# Mutating a minibinder against a Bacillales SCP2 domain-containing protein

Target sequence: MNHELFSVEWVEQVEKEMKKGPSLERKNSVEPNYWNWIENCKKNLNIKLALVMKNDDGQNDRYAYFNIKEGEVVNGYIGTFEERGSADVVLSGTKADWIEVIEGPRNLTQNMMYRKIKLAQGNIHFFFRNIYYFVELLRCGLRVPIQEKLTSS

Starting binder sequence: SLSEELEDKAVNEFAELIVRYYNTKDSGGSKESLDKLEKKLREFVEKNPYFSYKEIAEEVLKDP

In silico complex, binder last:
């Protein structure tokens, strides 16, 4: 069943995919040192991550929060604007931007370099030190089927 | 397209340089080692004139 982007049901599936981690195929397609760096990063990665889907009027922005302990996702949930003060990292994009990340050919780093997804909140040094972790976390979590792309392709 | 594939590859190389810079900085690497990585990062930005690389590199190279 496809879920509405940034719905409660959607974030529950995102959490499940994040917990599964990368596929064996993905792990085998990249040099082991890449994964070793990610494992080293995880040791000190105790954060709250927020993903934000912005709306034009700012009234209906949706916030998905993920609690992460030692690089492992504990839970994901839909929360409020007010909670963003507790998030260590906030990644922001429009609905169209998030659909591009989910359905398009490019990873998080590429979408950030092309100004689709923005680091709206967070220490830039911390974020980029751990960029491989965030790339792979979102590669796993954002492969959830969504209603906004209800096509056979 | 081939052009899009080359740009996507450059983004990944940029991320690698950034990660190496922070890994060296966090592990207490010498000023010489950090200066070499900074030089590589600046050379990469010059060779790859996409605006986003420059903005990010400048922020990364600012000491907090």
């Amino acid at each position: 069943m496809n879920h509405e982007l940034f719905s409660v049901e959607w974030v529950e599936q995102v959490e499940k995919e994040m917990k599964k981690g990368p596929s064996l195929e993905r792990k085998n397609s990249v040099e082991p040192n890449y994964w070793n760096w990610i494992e080293n990063c995880k040791k000190n990665l105790n954060i709250k991550l927020a993903l934000v889907m912005k709306n034009d009027d700012g009234q209906n922005d949706r916030y998905a929060y993920f609690n992460i302990k030692e690089g492992e996702v504990v839970n994901g949930y839909i929360g409020t604007f007010e909670e963003r003060g507790s998030a260590d990292v906030v990644l922001s994009g429009t609905k169209a931007d998030w659909i591009e990340v989910i359905e398009g050919p490019r990873n998080l780093t590429q979408n950030m370099m092309y100004r689709k997804i923005k680091l709206a909140q967070g220490n830039i040094h911390f974020f980029f030190r751990n960029i491989y972790y965030f790339v792979e976390l979102l590669r796993c979590g954002l492969r959830v089927p969504i209603q906004e792309k209800l096509t056979s392709s | 397209s081939l052009s899009e594939e080359l740009e996507d590859k450059a983004v990944n190389e940029f991320a690698e340089l950034i990660v190496r810079y922070y890994n060296t900085k966090d592990s207490g690497g010498s000023k010489e080692s950090l200066d070499k990585l900074e030089k590589k990062l600046r050379e990469f930005v010059e060779k790859n004139p996409y605006f986003s690389y420059k903005e990010i590199a400048e922020e990364v190279l600012k000491d907090p």

All structures and binding effects here are computed rather than measured, and the predictions may be mistaken.

## K62L

K62L is expected to hurt binding, and the starting design remains the running best. Lys62, in the binder's C-terminal tail, only grazes target His125, and the leucine candidate has no reliable docked model. So faint a contact does not explain the loss, though a hydrophobic side chain may be poorly suited to this loop.

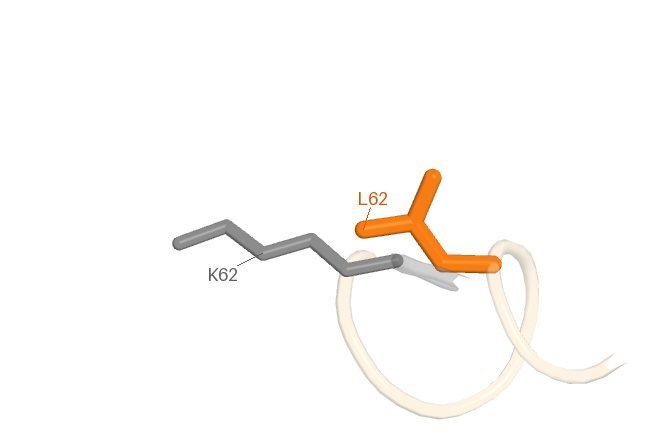
K62L, with the old side chain gray and the new one orange; target residues, blue in these close-ups, are too distant to appear. Each close-up shows one of several predicted models, with close polar atoms joined by dashes; the description keeps to bonds found in a majority of the models.

## P64E

A large gain is expected from P64E, which gives a new running best. The binder's terminal proline hardly reaches target His125, whereas glutamate packs against it and forms a salt bridge with target Arg129. The gain probably comes from placing a flexible, negatively charged side chain within reach of that arginine.

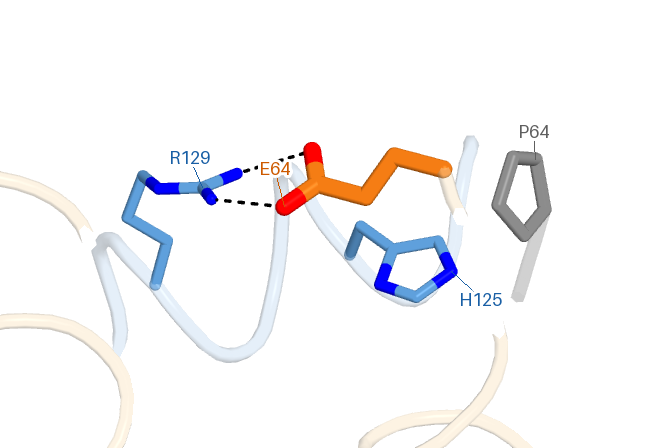
P64E with target His125 and Arg129.

## I56T

I56T is expected to hurt greatly and is dropped. Ile56, on binder helix 3, packs against target Met113 and Phe128, and with threonine the complex cannot be modelled with confidence. Threonine is smaller and more polar, so it may leave this hydrophobic patch too thinly covered in the present design.

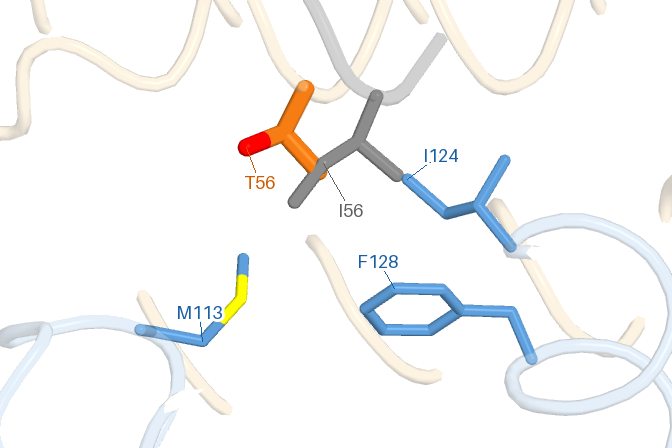
I56T with target Met113, Ile124 and Phe128.

## E7Q, V60A and K62Y

Together, E7Q, V60A and K62Y are expected to hurt badly, so the running best stands. Glu7 on binder helix 1 makes a backbone hydrogen bond with target Tyr114, while the binder's Val60 (helix 3) and Lys62 only brush target His125. The candidate yields no dependable pose, and the cost cannot be assigned to any one mutation.

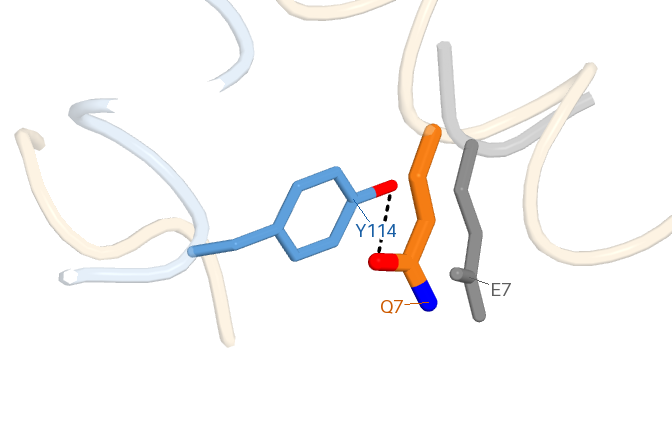
E7Q with target Tyr114.

## E5A and I56T

Pairing E5A with I56T is expected to hurt severely, and neither is kept. Glu5 on binder helix 1 has no persistent target contact, while Ile56 covers target Met113 and Phe128. Docking is again uncertain. Since I56T alone does the same to this running best, it is the likelier cause, and E5A offers no rescue.

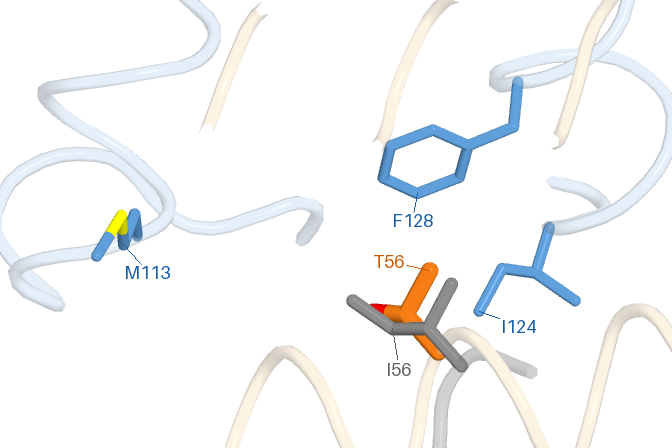
I56T with target Met113, Ile124 and Phe128.

## E7D, I18M and E64D

The combination of E7D, I18M and E64D is expected to hurt greatly and is set aside. In the running best, Glu7 bonds through backbone to target Tyr114, Ile18 on helix 1 packs against target Phe128, and Glu64 engages target His125 and Arg129. The candidate has no trustworthy pose. A shorter aspartate might fall short of Arg129, or flexible methionine might fit Phe128 less snugly, but neither is tested alone.

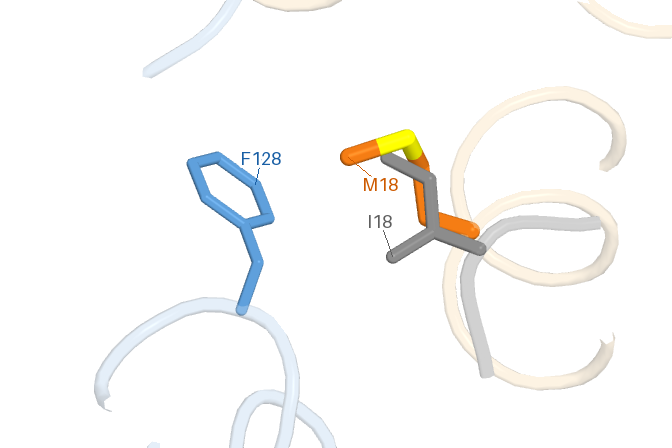
I18M with target Phe128.

## E4R, A15I and S52T

E4R, A15I and S52T are expected to help, and all three enter the running best. On binder helix 1, Ala15 scarcely reaches target Thr109 and Tyr132, but isoleucine packs against both and also against Phe128 and Ile131. On helix 3, Ser52 hydrogen-bonds to target Arg115, whereas threonine bonds to the backbone of target Met113 and packs against that residue.

Glu4 on helix 1 only skims target Arg106 and Tyr114. Its arginine replacement packs against Arg106, at the price of bringing like charges together. Filling the hydrophobic space at position 15 is a plausible source of the gain, although the credit belongs to the set.

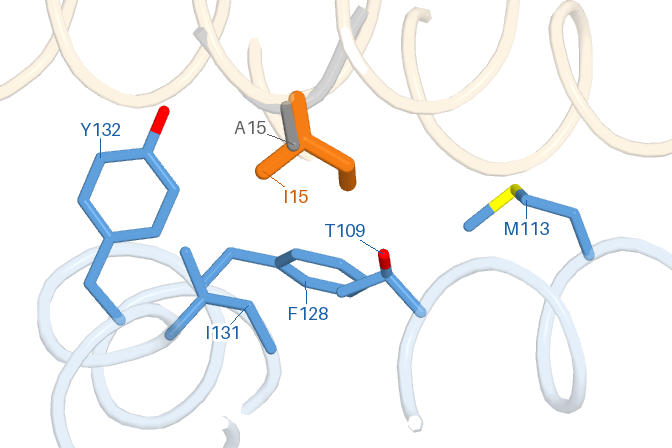
A15I with target Thr109, Met113, Phe128, Ile131 and Tyr132.

## E7K

E7K is expected to make little difference and is not adopted. Lysine keeps the backbone hydrogen bond with target Tyr114 and adds packing against it, while binder Thr52 loses its bond to the backbone of target Met113. A backbone interaction can survive a change of side chain, which may be why the charge reversal is tolerated.

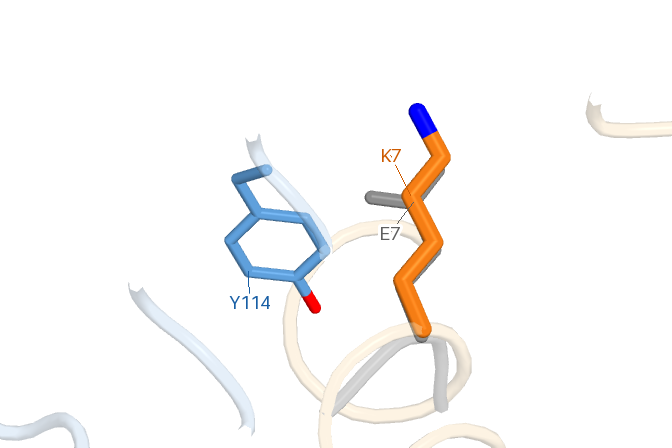
E7K with target Tyr114.

## V11I, Y22A and F51H

A large loss is expected when V11I, Y22A and F51H are combined, and the running best is retained. On binder helix 1, Val11 nestles among target Thr109, Gln110, Met113 and Tyr114, while Tyr22 hydrogen-bonds to target His125 and packs against it, Phe128 and Arg129. Phe51 on helix 3 rests on target Arg115. No credible pose emerges. Alanine can replace neither the ring nor the hydroxyl of Tyr22, making Y22A a reasonable but unproven suspect.

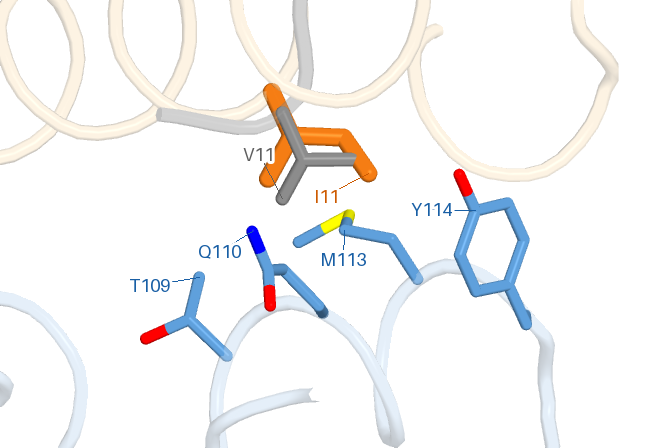
V11I with target Thr109, Gln110, Met113 and Tyr114.

## N23G and V60R

N23G with V60R is expected to hurt heavily, so both are discarded. Asn23 on binder helix 1 packs against target Trp37, and Val60 lies at the fringe of target His125. The candidate's placement is unreliable. Glycine removes a side chain and can loosen a helix, while arginine adds bulk and positive charge, so either could be responsible.

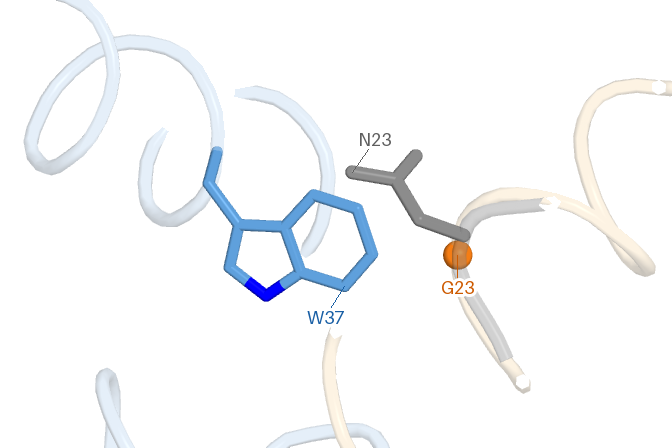
N23G with target Trp37.

## V11I and F51D

V11I and F51D are expected to leave binding about the same and are not carried forward. Binder Ile11 keeps valine's packing with target Gln110, Met113 and Tyr114 but loses Thr109. Asp51 hardly touches target Arg115, despite its opposite charge. Elsewhere, binder Glu7 and Asp8 lose their backbone bonds with Tyr114, Glu7 packs against it instead, and Ile18 leaves target Phe128. This tolerance suggests that Phe51 is dispensable and strengthens the earlier suspicion of Y22A.

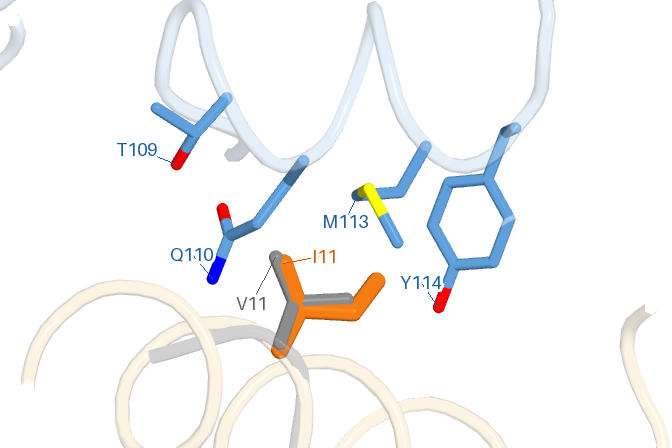
V11I with target Thr109, Gln110, Met113 and Tyr114.

## E16H

No real change is expected from E16H, so the running best keeps glutamate. Both side chains merely graze target Tyr132 from binder helix 1, suggesting that this position contributes little.

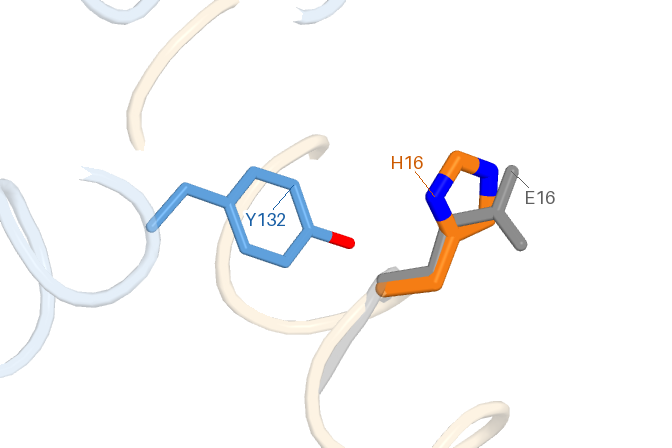
E16H with target Tyr132.

## Y50M and I56T

Y50M and I56T together are expected to help, and the pair joins the running best. Tyr50, in the binder loop before helix 3, packs against target Tyr114, and methionine reaches target Met113 as well. Thr56 retains isoleucine's contact with target Phe128 but gives up Met113, while binder Thr52 gains packing against target Arg115.

The contrast with the earlier I56T candidates shows that context matters. Binder Met50 and Thr52 now cover Met113, and Ile15 supports Phe128, which may make a large side chain at 56 unnecessary. This does not show that threonine itself is beneficial.

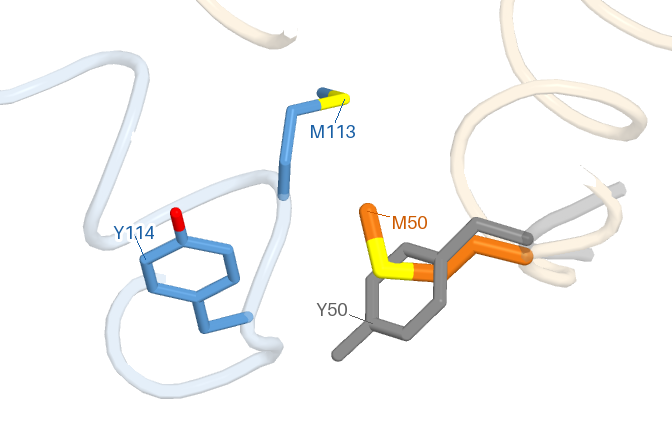
Y50M with target Met113 and Tyr114.

## E38Q

E38Q is expected to hurt greatly and is dropped. Neither side chain at this position on binder helix 2 makes a lasting target contact, yet the interface shifts. Binder Asp8 loses its packing on target Arg106 and its backbone bond with Gln110, and binder Glu7 trades its backbone bond with Tyr114 for packing. Binder Asp26 and Tyr53 gain contact with target Trp37 and Met112, respectively. The effect appears indirect, and the contacts do not reveal how it arises.

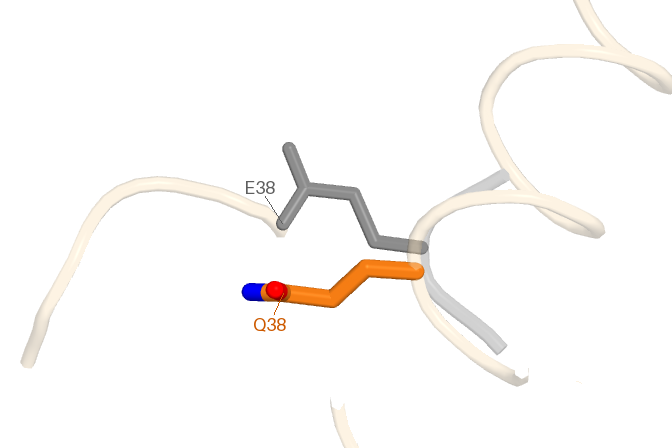
E38Q, with no target residue near enough to draw.

## S3T and E16H

S3T plus E16H is expected to be roughly neutral, leaving the running best in place. Position 3, early in binder helix 1, has no stable target contact as serine or threonine. His16 now hydrogen-bonds to target Tyr132, which glutamate only brushes. A bond at the edge of an interface competes with water and may bring little net benefit.

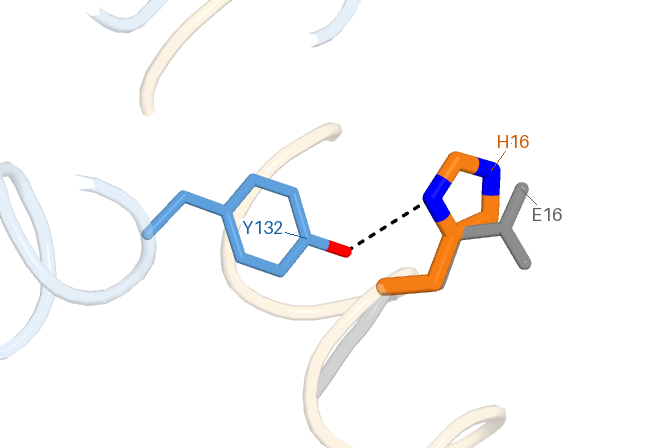
E16H with target Tyr132.

## K62Q

Binding is expected to change little with K62Q, which is not retained. Glutamine turns lysine's glancing contact with target His125 into a backbone hydrogen bond, while binder Ile15 loses its packing on target Phe128. This loop position may prefer a polar residue to leucine, although the two mutations are made in different designs.

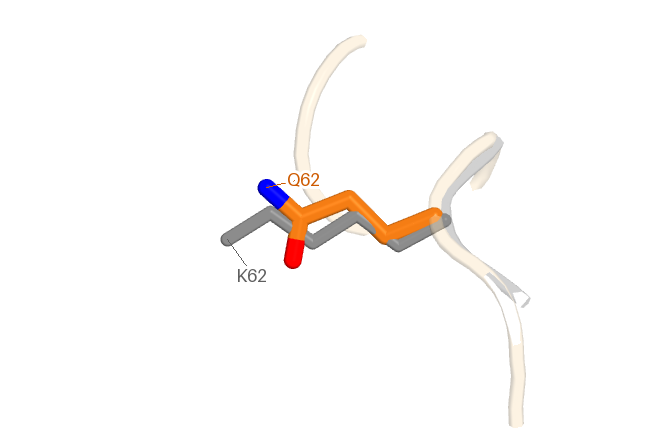
K62Q, with no target residue near enough to draw.

## D63P

D63P is expected neither to help nor to hurt, and the running best is unchanged. Aspartate and proline both make only marginal contact with target His125 from the binder's tail, so this position seems to need neither charge nor flexibility.

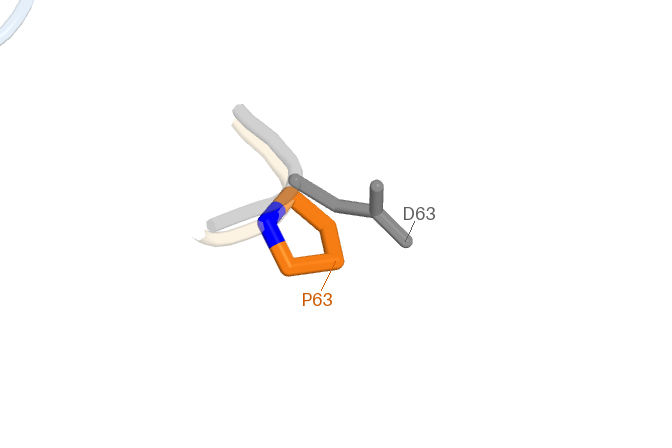
D63P, with no target residue near enough to draw.

## The resulting design

The best design overall carries E4R, A15I, Y50M, S52T, I56T and P64E. It is predicted to bind far better than the starting design, and its interface is modelled with confidence.

Final binder sequence: SLSRELEDKAVNEFIELIVRYYNTKDSGGSKESLDKLEKKLREFVEKNPMFTYKETAEEVLKDE

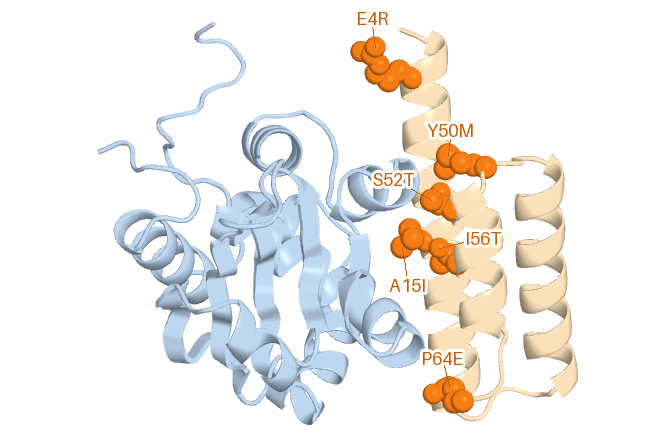
The final complex, with the target pale blue, the binder pale orange and side chains that differ from the start as orange spheres.

## What this target wants from a binder

The predictions favor hydrophobic coverage of target Met113, Tyr114, Phe128 and Tyr132. Binder helix 1 supplies much of it through Val11, Phe14, Ile15, Ile18 and Val19, with Ile15 also reaching target Thr109 and Ile131. Met50, Thr52 and Tyr53 close around target Met113, and Thr52 also bonds to its backbone. Threonine at binder position 56 appears acceptable only with added packing nearby.

Around this core, the models favor acidic side chains facing the target's arginines: Asp8 at Arg106, and Asp26 and Glu64 at Arg129. Glu64 has the clearest support because it helps as a lone mutation. Binder Tyr22 offers a ring and a hydrogen bond near target His125, and binder Asn12 bonds to target Asn107 and Gln110. Binder positions 7, 16, 51 and 63 tolerate some substitution without predicted gain.

The predictions argue against thinning the hydrophobic core without compensation, placing leucine at binder position 62, or replacing binder Glu38 with glutamine, even though it makes no steady target contact. Stripping the side chains from binder Tyr22 or Asn23, or shortening Glu64, also looks risky, although that evidence comes only from combined mutations.